# Mutations in a nanobody designed against a UDP-3-O-[3-hydroxymyristoyl] glucosamine N-acyltransferase non-repeat region domain-containing protein

The target, possibly one domain of the full protein, comes from a Thermoproteota archaeon.

Target sequence: MTFTNDMYPRAVSDSWEICKTLVKKGASIGANATIICNTTLGEYCMIGSGAVVTRDVPAHGLVVGNPARLVGYVCKCGQPLKDEISRDDKSIKMQCSKCNNETVISIKK

Starting nanobody, numbered sequentially along the chain: EVQLVESGGGLVQAGGSLRLSCVASGITDSDGLYAWYRQPPGNERDWVATIFRGVTDYADSVKGRFTVSRDNAKNTLYLQMNSLEPEDTATYYCWDEFNKIWGQGTLVTVSS

Predicted structure:
Amino acid sequence: MTFTNDMYPRAVSDSWEICKTLVKKGASIGANATIICNTTLGEYCMIGSGAVVTRDVPAHGLVVGNPARLVGYVCKCGQPLKDEISRDDKSIKMQCSKCNNETVISIKK
Amino acid sequence: EVQLVESGGGLVQAGGSLRLSCVASGITDSDGLYAWYRQPPGNERDWVATIFRGVTDYADSVKGRFTVSRDNAKNTLYLQMNSLEPEDTATYYCWDEFNKIWGQGTLVTVSS
Repeated sequence: MTFTNDMYPRAVSDSWEICKTLVKKGASIGANATIICNTTLGEYCMIGSGAVVTRDVPAHGLVVGNPARLVGYVCKCGQPLKDEISRDDKSIKMQCSKCNNETVISIKK
Repeated sequence: EVQLVESGGGLVQAGGSLRLSCVASGITDSDGLYAWYRQPPGNERDWVATIFRGVTDYADSVKGRFTVSRDNAKNTLYLQMNSLEPEDTATYYCWDEFNKIWGQGTLVTVSS
């Protein structure tokens, strides 16, 4: 994986600005992934191999590609979530077919 | 239990083409997240391509020359390699990201 420390290279500045990436509990980062600084990797998210993450990744989110895009969600056990149990206007509850854990996915705006 | 077996490697002249296959056994789910990697002689294993539900991504060094695809009916992952160059010489591995399983590898040698 590769992290970058300078979000805006500057010809007119005498200083190096250091920006931060926050990696939350259980986040999984694939080999050769690049994480652009000033991003948050949500709890138990999964970053696919080779992905270039340019934006925050929601909790349990699965992102792939360059630029990385959200293509699904994963259980804390690492398996993909497919089985929706219930839904309301703010969230989706899903059940892992392998370990049977339930995960609540936040639906925002 | 999932196992991955690569095939299709061999010796090819520069400019030629090869198609690699990765047959997955024990797979019951078409929603796998797969990647191809390669390990040049004496070097570390490098990412080549990723595929999930038709979404694909490639390393810059192979973009436009290599194509990853999947045949769900055969549980087989493919890597079509065109316009091969000597620097493509490597052992090629398939990778199952969800199950964290490597194949055993298939050697590709590109001669000038």

All structures and binding outcomes described here are computational predictions, not measurements.

## Phe52→Tyr

The CDR2 mutation Phe52→Tyr is predicted to be tolerated. Either ring rests against the target's strand residues Leu62 and Val71, so the added hydroxyl appears to leave this hydrophobic contact undisturbed. The starting design remains the parent sequence.

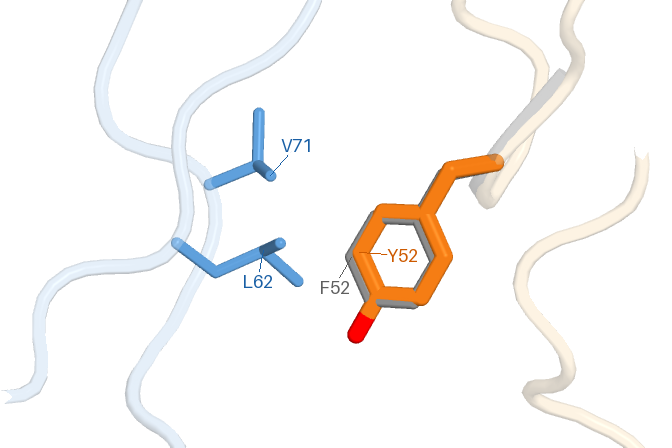
Phe52→Tyr beside target Leu62 and Val71, with the old side chain gray, the new one orange and target residues blue. The close-ups each come from a single predicted structure, whose polar contacts are dashed; the text goes by what most predictions agree on, which may be fewer bonds.

## Thr50→Glu

Thr50→Glu, also in CDR2, is computed to be highly unfavorable. Threonine hydrogen-bonds to the backbone of target Ser49, whereas the glutamate variant cannot be placed reliably on the target. A longer, charged side chain may fit poorly so near the target's main chain.

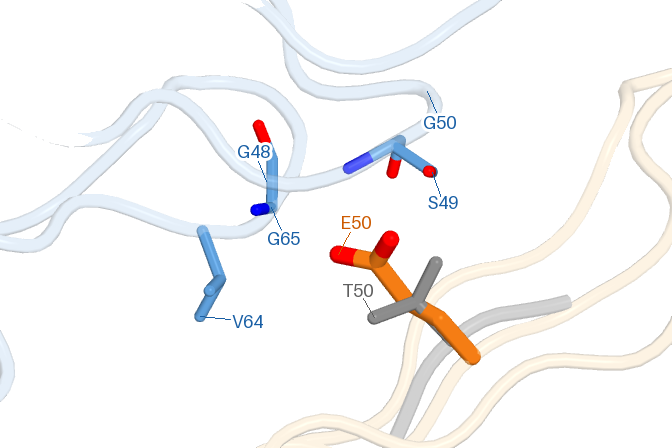
Thr50→Glu, overlaid on the parent's pose, near target Gly48, Ser49 and Gly50.

## Glu97→Ser

In CDR3, Glu97→Ser is predicted to be severely damaging. The parent's glutamate hydrogen-bonds to target Ser49. Serine may be too short to reach it, but the variant's binding geometry is too uncertain to show whether that is the cause.

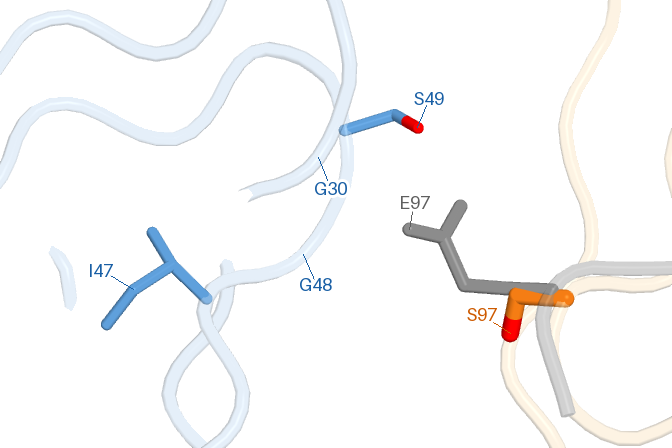
Glu97→Ser, overlaid on the parent's pose, near target Ile47, Gly48 and Ser49.

## Asp57→Thr

Asp57→Thr in CDR2 is computed to be favorable. Threonine keeps aspartate's contact with target Gly65 but gives up its hydrogen bond to the backbone of target Asn66. Elsewhere, the nanobody's Phe52 gains contact with target Val64, while its framework Trp47 loses a backbone hydrogen bond to target Asn32. An uncharged side chain may sit more comfortably against this loop, offsetting the lost bonds. This variant becomes the parent sequence.

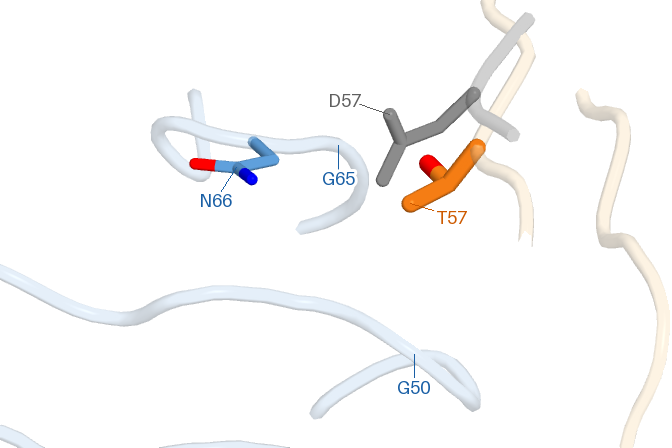
Asp57→Thr beside target Gly50, Gly65 and Asn66.

## Ser30→Glu

The CDR1 mutation Ser30→Glu is predicted to be neutral. Neither residue makes a persistent contact with the target, so the added charge apparently has no partner in this variant. It is not retained.

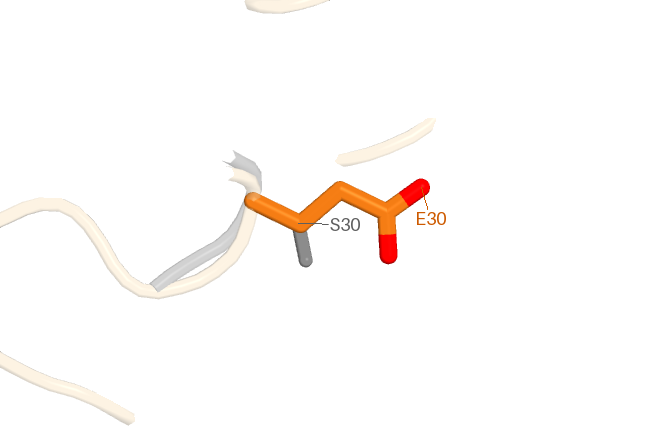
Ser30→Glu, with no target residue near enough to be drawn.

## Thr50→Asn, Val55→His and Phe98→Tyr

Together, Thr50→Asn, Val55→His and Phe98→Tyr are computed to be strongly unfavorable, and no dependable complex emerges. In the parent, Thr50 bonds to the backbone of target Ser49 and Val55 touches target Val64. Phe98, in CDR3, lies against target Met46, Leu62 and Pro80 and makes a backbone hydrogen bond with target Gln79. Adding polar groups at hydrophobic contacts could be costly, but no single mutation can be blamed.

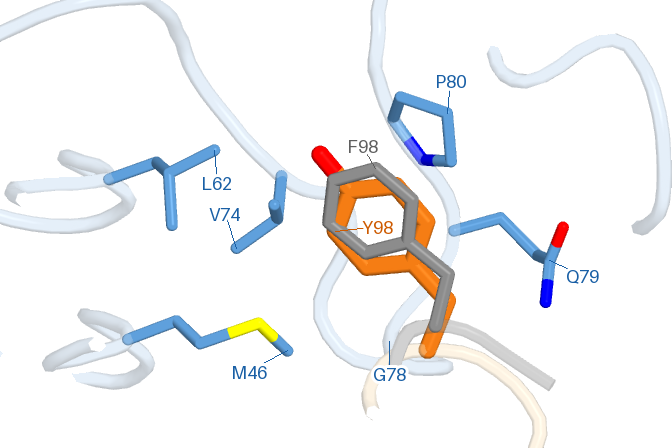
Phe98→Tyr among target Met46, Leu62, Gln79 and Pro80.

## Leu33→Gln

Leu33→Gln in CDR1 is predicted to be very damaging, leaving the nanobody without a well-defined position on the target. Leucine only grazes target Met46, Gly48, Leu62 and Val64, contacts that hardly explain so large an effect. A polar amide may be ill suited to these nonpolar surroundings, or leucine may help shape the nanobody's loops.

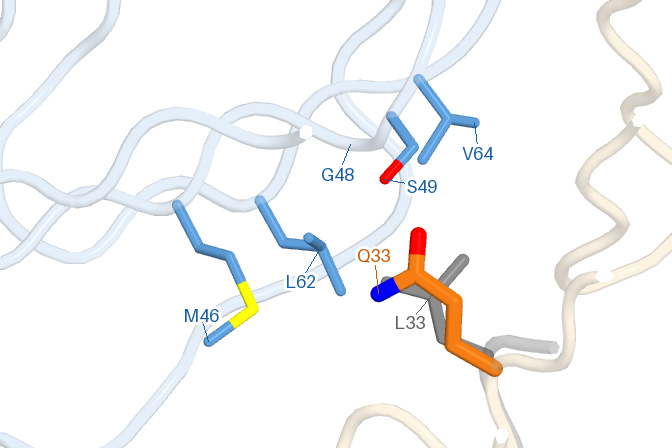
Leu33→Gln near target Met46, Gly48, Leu62 and Val64.

## Leu33→Ile, Thr57→Val and Asn99→Gly

The combination of Leu33→Ile, Thr57→Val and Asn99→Gly is computed to be highly unfavorable. It alters the branching at position 33, removes the hydroxyl from the residue touching target Gly65, and deletes the CDR3 side chain that hydrogen-bonds to target Gln79. Glycine could also loosen CDR3. With no reliable model of the complex, these effects cannot be separated.

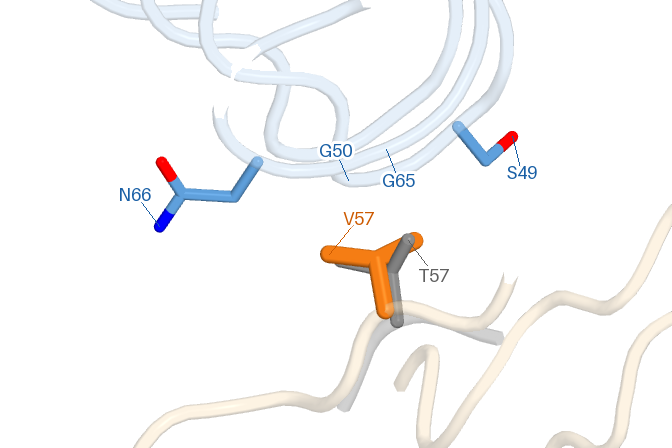
Thr57→Val beside target Gly50, Gly65 and Asn66.

## Glu97→Thr

Glu97→Thr is predicted to be tolerated. Glutamate hydrogen-bonds to target Ser49, including its backbone, whereas threonine merely brushes target Met46. The nanobody's Asn99 also loses its bond to target Gln79. These bonds thus appear dispensable here, and the contacts do not explain why threonine fares so much better than serine. The parent sequence keeps glutamate.

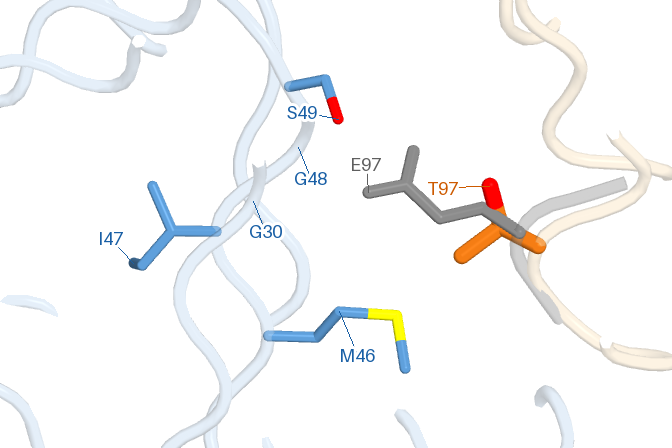
Glu97→Thr near target Met46, Gly48 and Ser49.

## Asp29→Asn

Asp29→Asn in CDR1 is computed to make little difference. Removing the charge reduces a salt bridge with target Lys82 to a glancing contact. The bridge may contribute little, as is common for ion pairs exposed to water. The parent sequence is unchanged.

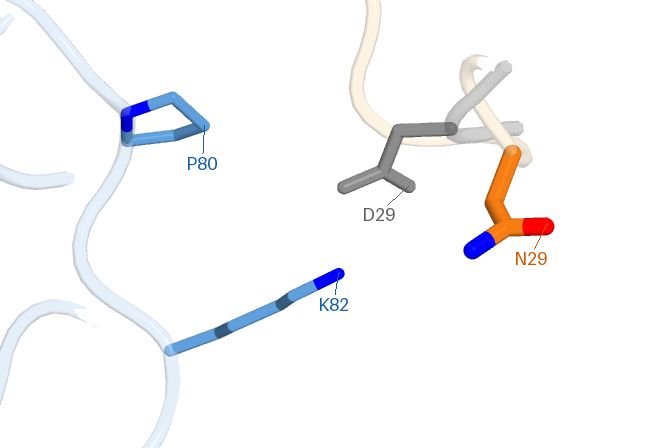
Asp29→Asn near target Pro80 and Lys82.

## Asp29→Gln

Asp29→Gln is likewise predicted to be neutral. The longer amide forfeits the salt bridge to target Lys82 and only skims target Gln79, again suggesting that position 29 needs no charge. Aspartate stays in the parent sequence.

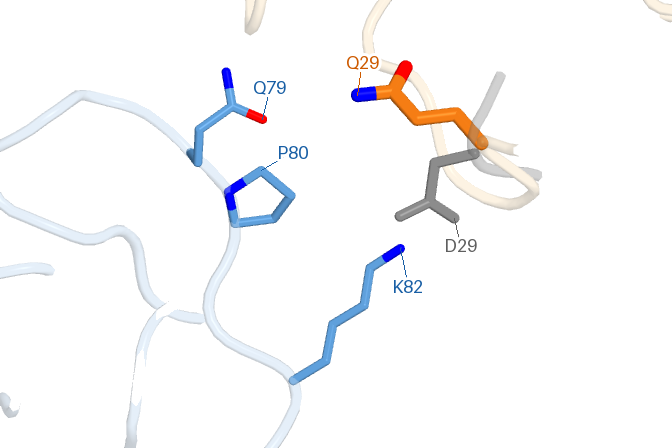
Asp29→Gln near target Gln79, Pro80 and Lys82.

## Arg53→Met, Glu97→Asp and Phe98→Leu

Introduced together, Arg53→Met, Glu97→Asp and Phe98→Leu are predicted to be severely damaging, and the binding mode becomes uncertain. The parent's Arg53, in CDR2, has only marginal contact with target Val71. The other mutations shorten the acid that reaches target Ser49 and remove the ring lying against target Met46, Leu62 and Pro80. Those CDR3 changes are plausible causes, though neither is isolated here.

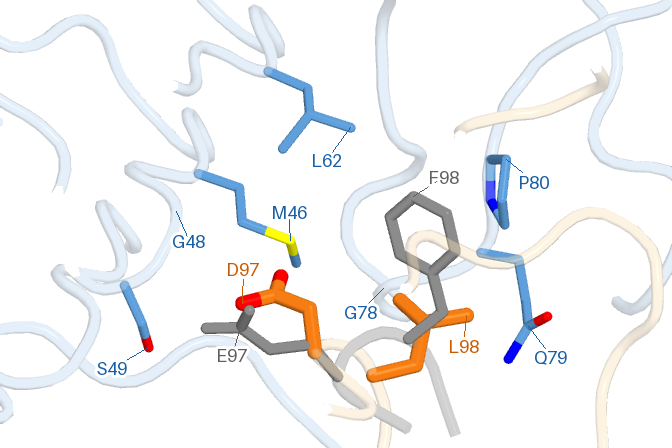
Phe98→Leu and Glu97→Asp near target Met46, Ser49, Leu62 and Pro80.

## Thr50→Asn

On its own, Thr50→Asn is computed to be unfavorable. Asparagine preserves the hydrogen bond to the backbone of target Ser49 and presses against that residue. However, the nanobody loses contacts between its Tyr37 and target Ala31 and between its Phe52 and target Val64, along with Glu97's bond to the target Ser49 backbone. As with glutamate, a side chain larger than threonine seems to crowd this site.

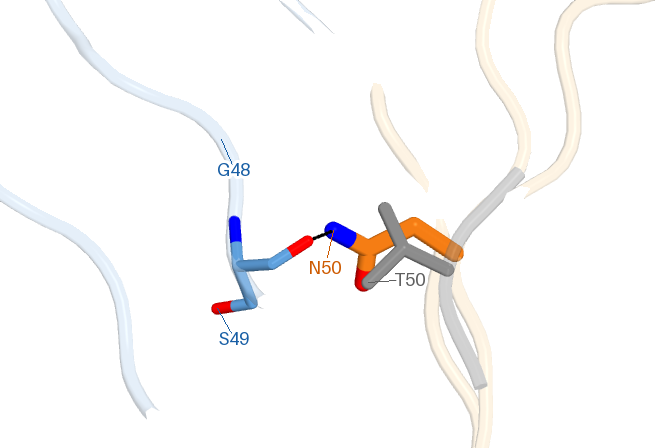
Thr50→Asn beside target Gly48 and Ser49.

## Thr57→Ile

Thr57→Ile is predicted to be tolerated. Isoleucine extends the contact with target Gly65 to target Gly50 and Asn66, but the broader footprint brings no computed gain. Position 57 apparently needs no hydroxyl, although threonine remains in the parent sequence.

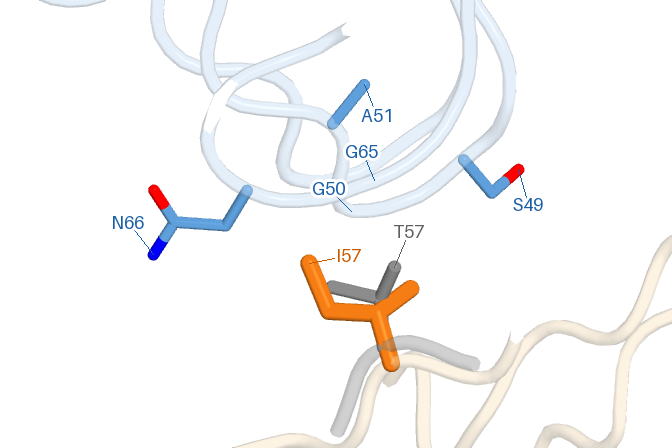
Thr57→Ile beside target Gly50, Gly65 and Asn66.

## Glu97→Leu

Glu97→Leu is computed to be strongly unfavorable. Glutamate's hydrogen bonding to target Ser49 gives way to faint contact with target Gly48 and Ser49. Leucine may cover polar groups that it cannot satisfy. Lost bonds alone cannot explain the result, since threonine also loses them, and polarity alone is insufficient, given the outcome with serine.

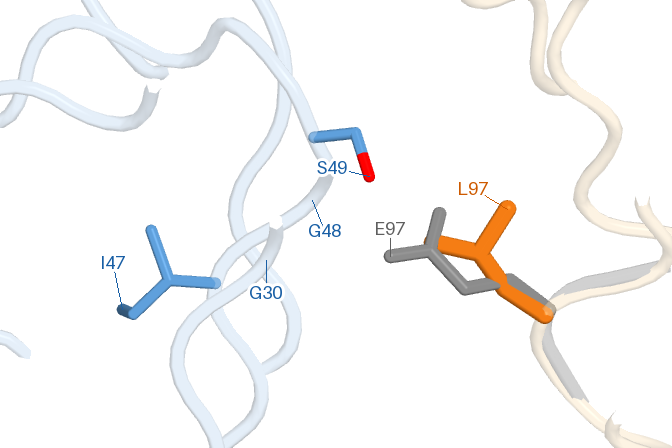
Glu97→Leu near target Ile47, Gly48 and Ser49.

## Val55→Ile

Val55→Ile in CDR2 is predicted to be advantageous. Isoleucine maintains valine's contact with target Val64 and also reaches target Arg69. The extra carbon probably fills space against these strand residues, since much of an arginine side chain is nonpolar. The mutation joins Thr57 in the parent sequence.

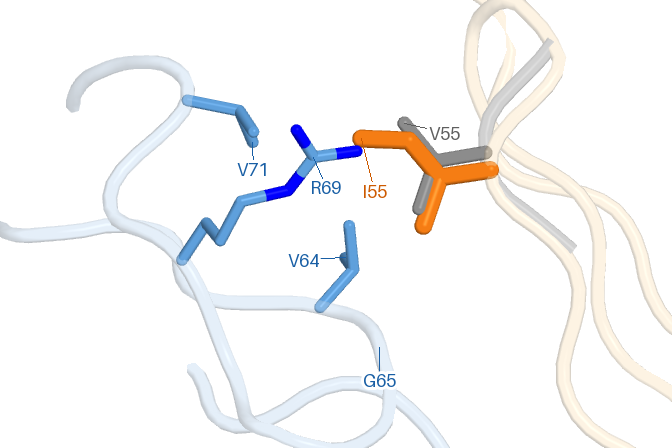
Val55→Ile beside target Val64, Arg69 and Val71.

## Asp29→Asn, Ser30→Glu and Phe52→Tyr

In combination, Asp29→Asn, Ser30→Glu and Phe52→Tyr are computed to be favorable. The salt bridge to target Lys82 passes from Asp29 to Glu30, whose serine predecessor had no lasting contact. Asn29 now hydrogen-bonds to target Gln79 and rests against target Pro80. Tyr52 covers target Leu62, Val64 and Val71, just as phenylalanine does.

Each mutation is neutral alone in an earlier parent. The CDR1 pair may therefore cooperate, with glutamate taking over the lysine while asparagine engages neighboring residues, but a role for Tyr52 or the Ile55 background cannot be excluded. All three enter the parent sequence.

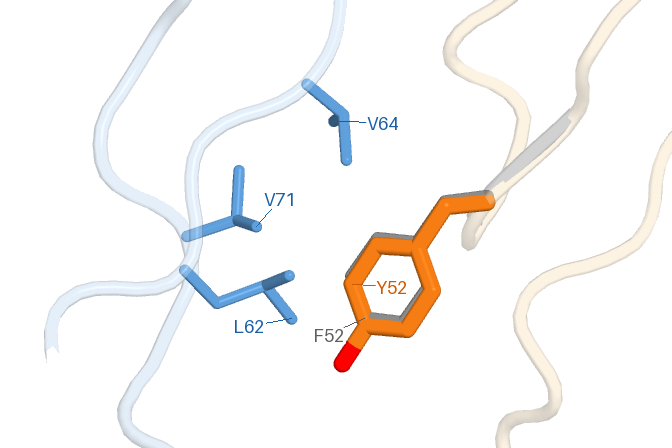
Phe52→Tyr beside target Leu62, Val64 and Val71.

## Phe98→Met

Phe98→Met is predicted to be damaging. Methionine still meets target Met46 and Pro80 but loses the contact with target Leu62 and the backbone hydrogen bond to target Gln79. The nanobody's Asp31 and Leu33 gain contact with target Pro80 and Met46, respectively, while its Asn29 disengages from target Gln79 and Pro80 and its Thr57 from target Gly65. A flexible chain seems to hold this patch less well than a broad, rigid ring.

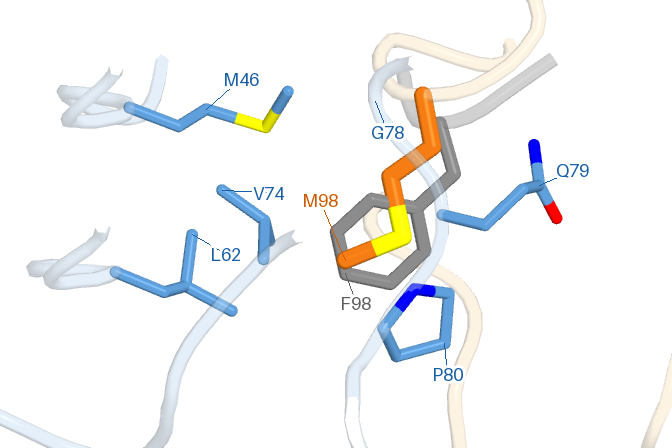
Phe98→Met among target Met46, Leu62, Gln79 and Pro80.

## Tyr52→Asn, Glu97→Leu and Asn99→Tyr

The variant carrying Tyr52→Asn, Glu97→Leu and Asn99→Tyr is computed to be highly unfavorable and has no trustworthy bound structure. It removes the ring over target Leu62, Val64 and Val71 and replaces the residues that hydrogen-bond to target Ser49 and Gln79. Glu97→Leu, very damaging alone in an earlier parent, may be enough to explain this, so the cost of the other mutations is unknown.

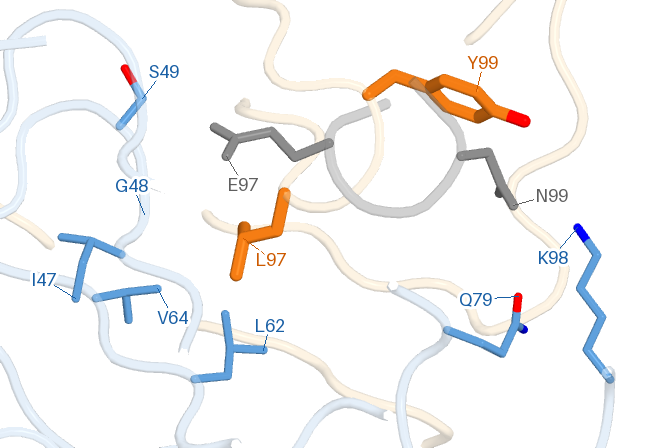
Glu97→Leu and Asn99→Tyr near target Gly48, Ser49 and Gln79.

## The final design and the target's preferences

The best design carries Asp29→Asn, Ser30→Glu, Phe52→Tyr, Val55→Ile and Asp57→Thr. It is predicted to be far more favorable than the starting nanobody, and its interface is modelled with confidence.

Final sequence: EVQLVESGGGLVQAGGSLRLSCVASGITNEDGLYAWYRQPPGNERDWVATIYRGITTYADSVKGRFTVSRDNAKNTLYLQMNSLEPEDTATYYCWDEFNKIWGQGTLVTVSS

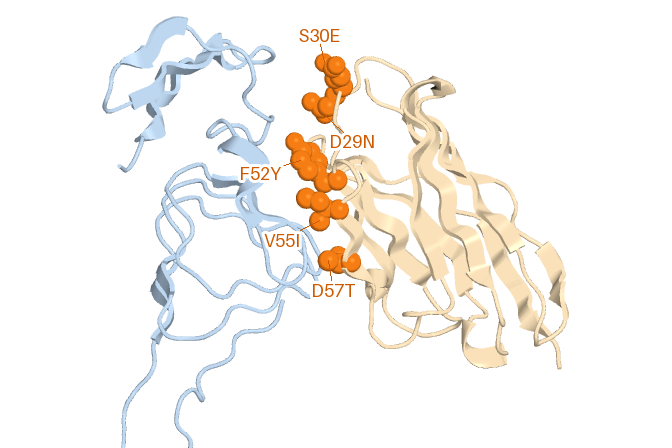
The final complex, with the target pale blue, the nanobody pale orange and side chains that differ from the start as orange spheres.

The predictions favor hydrophobic coverage of the target's strands and the adjoining loop residues. The nanobody does best with phenylalanine at position 98 against target Met46, Leu62 and Pro80, an aromatic ring at 52 over target Leu62, Val64 and Val71, and isoleucine at 55 reaching target Val64 and Arg69. Leu33 is worth preserving despite its light contacts.

Around target Ser49, the predictions favor a close polar fit, with compact threonine at nanobody position 50 and glutamate at 97, where threonine is also tolerated. The framework residues Tyr37 and Trp47 contact this region too, but are untested. Beside target Gly65, an uncharged threonine or isoleucine at nanobody position 57 is preferred to aspartate. Target Gln79, Pro80 and Lys82 are served by the nanobody's Asn29, Glu30 and Asn99, with the CDR1 mutations showing a benefit only in a combined variant.

The predictions argue against glutamate or asparagine at nanobody position 50, serine or leucine at 97, glutamine at 33 and methionine at 98.